# Fitting a minibinder to a putative quinol monooxygenase

The surface this minibinder covers, on a putative quinol monooxygenase from Eubacteriales, is part sheet and part helix. The target's strands offer greasy side chains, a glutamate and backbone groups free to hydrogen-bond, while the neighbouring helices add more nonpolar surface.

Target sequence: MSQSVITLNVIYTLKPGMASAFLNALAEDGVLDRIRQEAGCLQYEMFAAADTPDRLLLAEQWDSQANMDAHVAGPHFKTMQSIEGLHVDGVEVRRFDPPKD

Starting binder, 74 residues: DEYYYEDEDEEEEEEEIEPNLNIYRILFTYAYQSGMSDEFMDEIFQGGMELFEDNPSARERIKQYRREYEASRQ

Computed backbone of the complex, before any changes:
Amino acid sequence: MSQSVITLNVIYTLKPGMASAFLNALAEDGVLDRIRQEAGCLQYEMFAAADTPDRLLLAEQWDSQANMDAHVAGPHFKTMQSIEGLHVDGVEVRRFDPPKD
Amino acid sequence: DEYYYEDEDEEEEEEEIEPNLNIYRILFTYAYQSGMSDEFMDEIFQGGMELFEDNPSARERIKQYRREYEASRQ
Repeated sequence: MSQSVITLNVIYTLKPGMASAFLNALAEDGVLDRIRQEAGCLQYEMFAAADTPDRLLLAEQWDSQANMDAHVAGPHFKTMQSIEGLHVDGVEVRRFDPPKD
Repeated sequence: DEYYYEDEDEEEEEEEIEPNLNIYRILFTYAYQSGMSDEFMDEIFQGGMELFEDNPSARERIKQYRREYEASRQ
């Protein structure tokens, strides 16, 4: 049985000038730490683009589709969405699966 | 992207359309681009139609997101 690590790069474009407010809201809530404790979460980290204001990368890795499905159906994802709705203009998600070889 | 130093545009605020629809739009985009199942996508669509049952403008926007999703699968 092969390990099927799912890697997601989630690119956020924040509303102009709102990246600090977004990051502060996440930190005040503590939701990122709670997601990191969910079953199957191998990575959930936010990075700021060094040369592009209001652009962030959320790096996610999940150990299975089932655990990723549970995350998306769960309460902490809903909290993320609520905070995102106030601060984010757009999102792009790129998913990478391991090779089947 | 960063072409807008929105201080001129003022951070406008289409808050009227508002966070609930923006939340839905982001959720829909995340779910389809992250590869959630068609069944999950249908549940998101139905949930949005229920959430906005009294808002014809929002319901039409949600249908547009669904059409764009289906077109992108070709």

Every structure and outcome here is a model's prediction, and none has been checked at the bench. Each mutant carries one or more swaps in the binder and is compared with the parent, the best design so far.

## The sheet and the groove beside it

With Y30→T and M36→V, predicted affinity falls sharply. In the parent, the binder's Y30 lies against target V10, F77 and V93 and hydrogen-bonds to E60, while its M36 rests on target D69 and V72. Both replacements are shorter and probably lack the reach, but the mutant has no reliable pose to inspect.

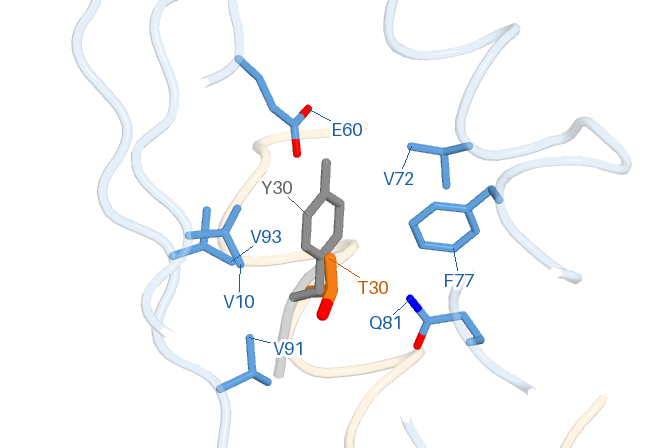
Y30→T near target V10, E60, F77 and V93, with the old side chain gray, the new one orange and target residues blue. Only one of the repeated predictions is pictured each time, with dashes for its possible hydrogen bonds; the text goes by what most predictions agree on, which may be fewer bonds.

From what the model says, E6→D, R25→L and Q33→E likely diminish binding. Position 6 makes no lasting contact. Leucine cannot make R25's hydrogen bond to the backbone of target D89, and E33 loses Q33's bond to the backbone of target V93, though it gains contact with R95. The pose also shifts, making blame hard to assign.

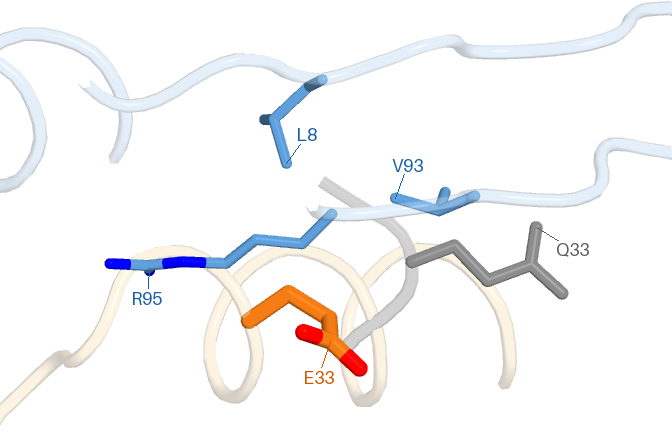
Q33→E near target L8, V93 and R95, with the old binder laid onto the new pose.

Swapping E2→D and Y30→L leaves the predicted hold on the target much looser. The model cannot place this mutant with confidence. Since binder E2 has no steady contact, the likelier cause is the lost tyrosine: leucine is greasy, but has neither a ring nor a hydroxyl for target E60.

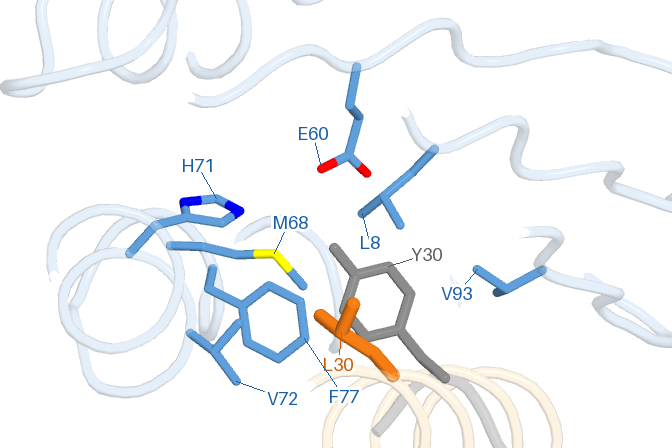
Y30→L near target E60, F77 and V93, with the mutant laid onto the parent's pose.

With I26→H, Q33→W and S34→F in place, predicted binding drops steeply. In the parent, I26 nestles against target E84, V88 and V91, while Q33 and S34 hydrogen-bond to target V93 and R95. Three new rings may crowd this face, though no dependable pose emerges to show it.

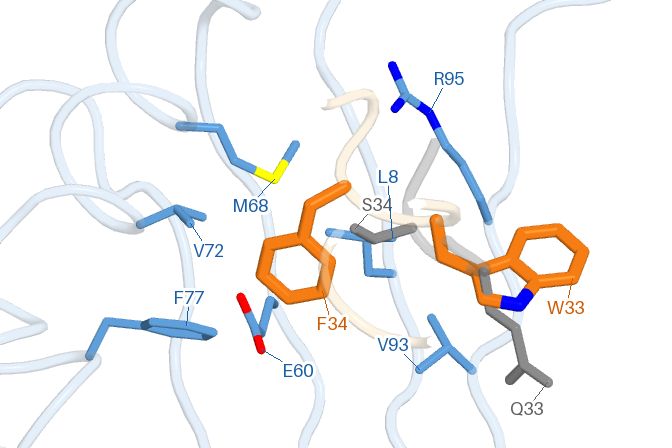
S34→F and Q33→W near target L8, V93 and R95.

## Along the target's helices

Per the model, binding after I23→G moves upward. Isoleucine leans on target Q81 and S82, whereas glycine only grazes Q81 and G85. Meanwhile, binder N22 settles against target G85, and binder M36 trades target D69 for M68. Removing bulk from a polar spot may let the helix seat better. This mutant becomes the parent.

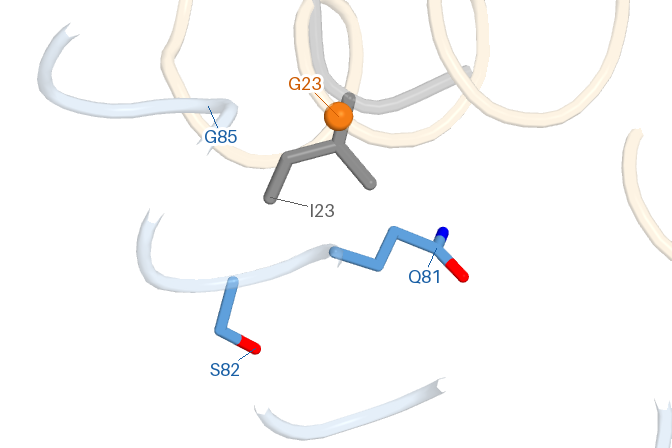
I23→G beside target Q81, S82 and G85.

With P19→V and L27→Q, predicted affinity stays about where it was. Valine keeps proline's contact with target L86 and adds G85. Glutamine, like leucine, touches target F77 and Q81, and it also hydrogen-bonds to Q81. The additions bring no clear gain, so the parent stays.

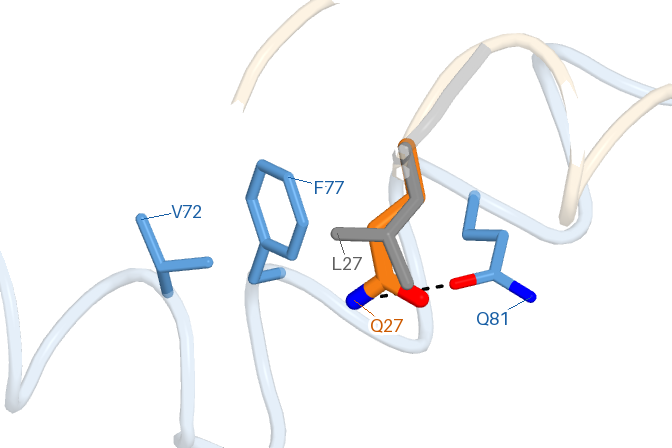
L27→Q beside target V72, F77 and Q81.

The model suggests that Y24→V and M36→N likely weaken binding a great deal. Either residue at position 24 only brushes target Q81. The bigger difference is at 36, where methionine presses on target M68 and V72 but the shorter, polar asparagine merely skims that helix. Lost nonpolar packing is a plausible cause.

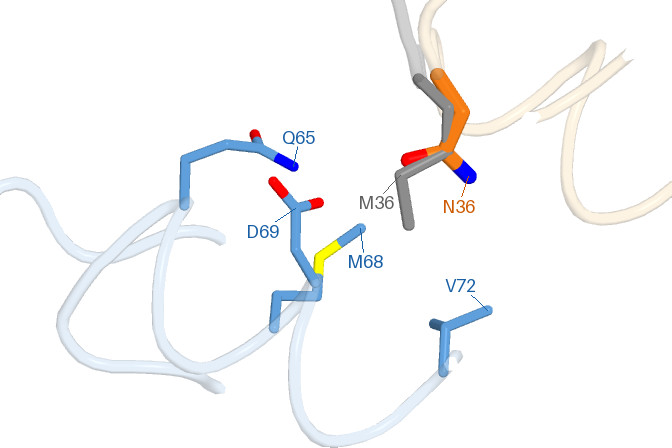
M36→N near target Q65, M68, D69 and V72.

## Across the binder's helices

The swaps E8→P, E14→Q and E68→K leave the predicted grip neither tighter nor looser. None of these binder positions steadily touches the target before or after, which may be why even a proline and a charge reversal are tolerated.

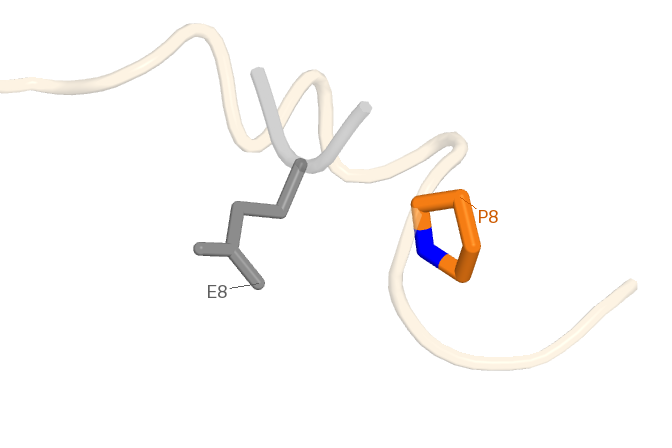
E8→P, with the old binder laid onto the new pose and no target residue close enough to draw.

With Y30→I, S34→M and M36→N in place, computed binding falls a long way. Isoleucine touches target F77, V91 and V93 but gives up tyrosine's contacts deeper in the groove, including V10 and the hydrogen bond to E60. N36 again makes only glancing contact. M34 reaches target M68 and V72, but that is apparently too little to compensate.

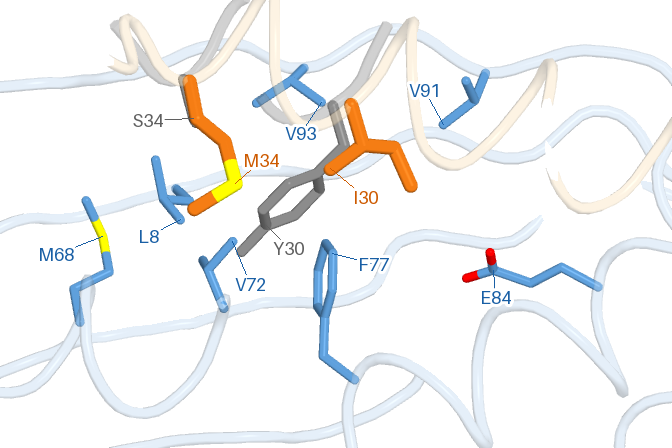
Y30→I and S34→M among target L8, M68, V72, F77 and V93.

After I44→K, modelled binding moves downward from the parent's. Isoleucine, on the binder's second helix, has no steady target contact, while lysine hydrogen-bonds to the backbone of target V72. That new bond does not explain a loss. Perhaps the isoleucine helps hold the binder's own helices together.

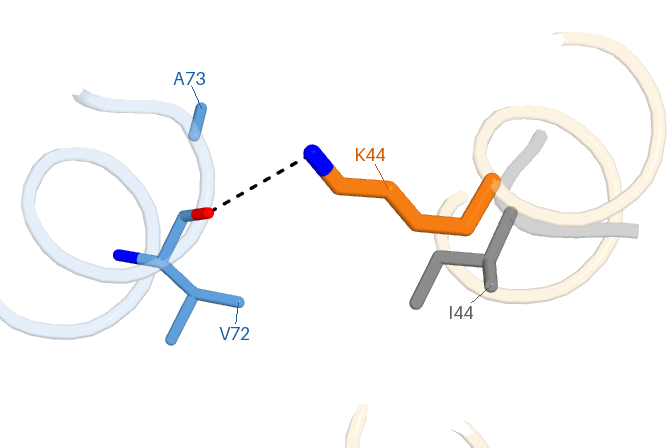
I44→K near target V72 and A73.

With P19→S and L27→A, predicted affinity rises. Serine keeps the contact with target L86, and alanine still meets target F77 and Q81. Binder Y24 now rests on target Q81, and binder F40 reaches target A73. Trimming this face may allow a closer fit, although neither swap is tested alone. Both pass into the new parent.

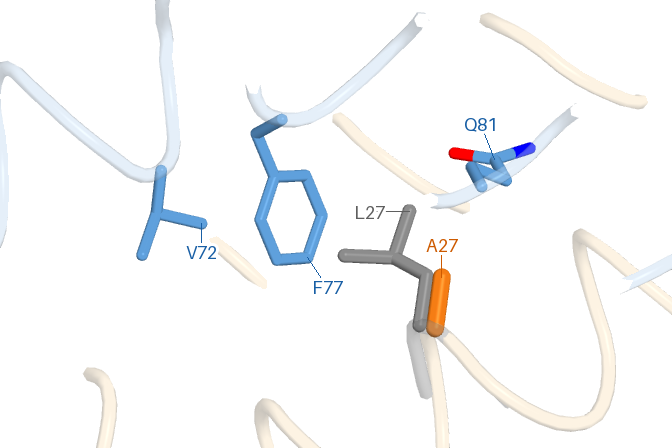
L27→A beside target V72, F77 and Q81.

Going by the model, I26→L, A31→L and I44→K likely enhance binding. L26 keeps isoleucine's contacts with target E84, V88 and V91 and adds G90. L31 grazes target V72 and F77, where alanine made no steady contact. K44 now lies against target F77 and hydrogen-bonds to Q81, a different placement from the one it took on the earlier parent. The credit cannot be divided, and all three swaps carry forward.

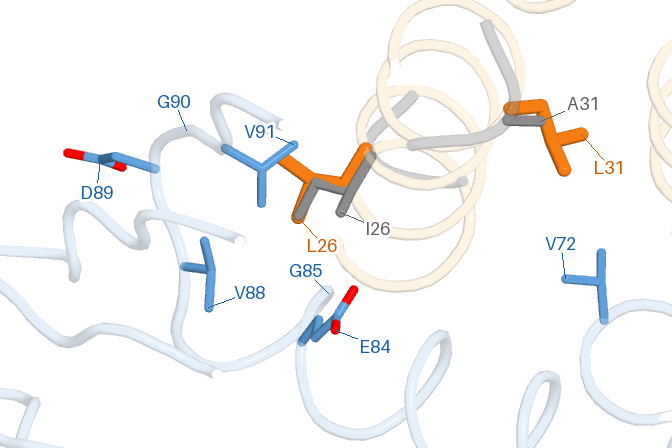
I26→L and A31→L near target V72, E84, V88, G90 and V91.

## In and around the contact face

Swapping E18→H, E43→D and I62→A makes the predicted hold far looser. None of these binder positions has a steady target contact before or after, so the contacts offer no explanation. The binder's own fold may suffer, since aspartate suits helices poorly and alanine fills less space than isoleucine.

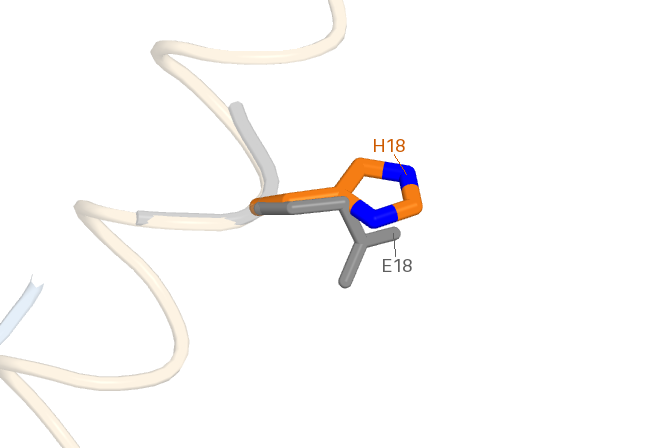
E18→H, with no target residue close enough to draw.

With Y30→E and Q33→A in place, predicted binding falls. Glutamate gives up tyrosine's contacts with target V10, E60, M68 and F77, and sits near the like charge of target E84. Alanine still touches target V93 but loses the hydrogen bond to its backbone. Either swap could contribute.

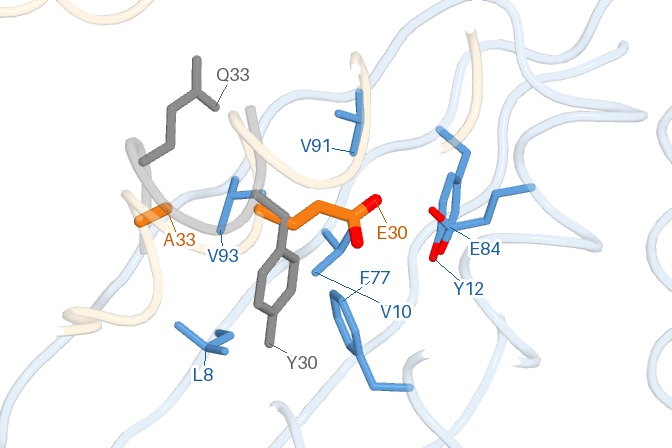
Y30→E and Q33→A near target V10, F77, E84 and V93.

Per the model, binding after K44→L moves neither up nor down to any clear degree. Leucine only brushes target Q81, losing lysine's hydrogen bond there and its packing on target F77. Those contacts therefore seem to add little, and the other swaps that arrived with K44 may matter more. The parent keeps its lysine.

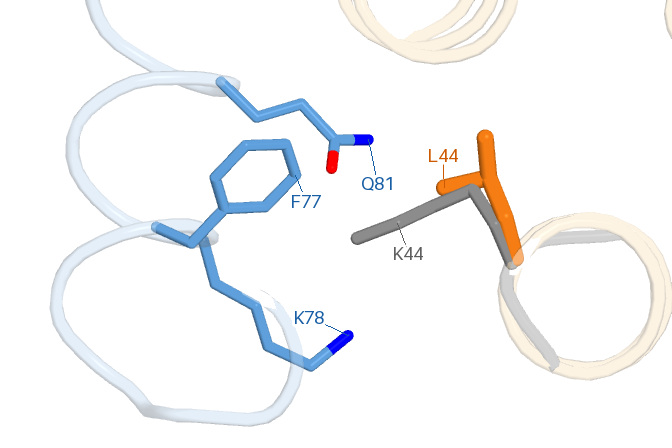
K44→L beside target F77, K78 and Q81.

With F28→L and M41→I, predicted affinity falls. Neither binder position steadily touches the target in either form, though binder M36 slips off target M68. Altered packing within the binder is a possible cause.

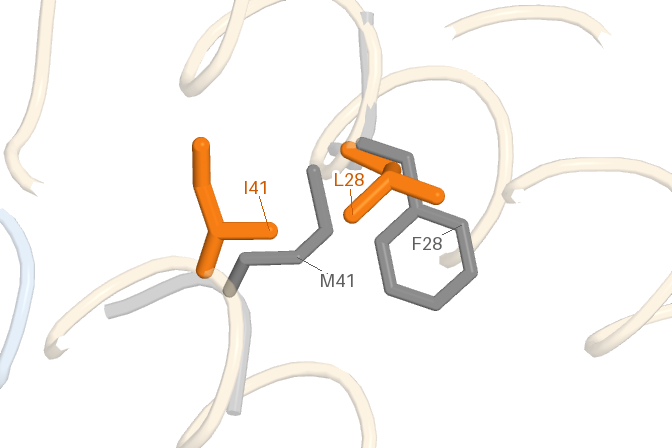
F28→L and M41→I, with no target residue close enough to draw.

## The whole interface

The best design carries P19→S, I23→G, I26→L, L27→A, A31→L and I44→K. It is predicted to bind far better than the starting binder, and the model is confident in its interface.

Final binder: DEYYYEDEDEEEEEEEIESNLNGYRLAFTYLYQSGMSDEFMDEKFQGGMELFEDNPSARERIKQYRREYEASRQ

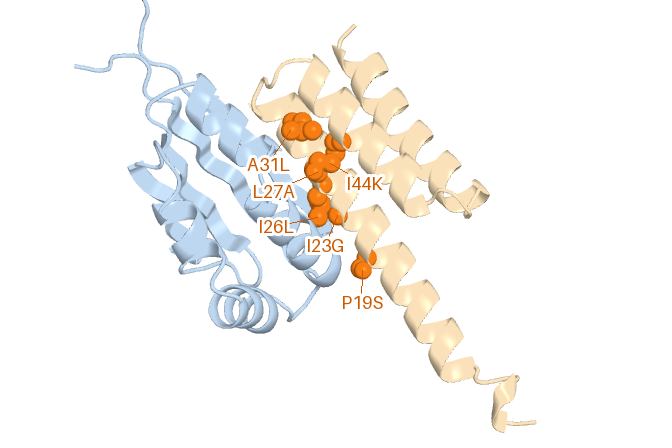
The final complex, with the target pale blue, the binder pale orange and side chains that differ from the start as orange spheres.

The predictions favor a tyrosine at binder position 30, with its ring among target V10, M68, F77 and V93 and its hydroxyl on E60. They also favor a long nonpolar residue at 36, against target M68 and V72. Every mutant replacing either fares worse, though always with other swaps present. In the best design, binder F40 also covers target V72, and an aliphatic side chain at 26 meets target V88 and V91.

Along the edge, the favored binder keeps N22, R25 and Q33 to hydrogen-bond with the target's backbone, and has small residues at 23 and 27 facing target Q81. Position 44 accepts lysine or leucine in the final setting. The predictions argue against an acid at 30, against adding rings at 26, 33 and 34 together, and against assuming that a residue is free to change just because it does not touch the target.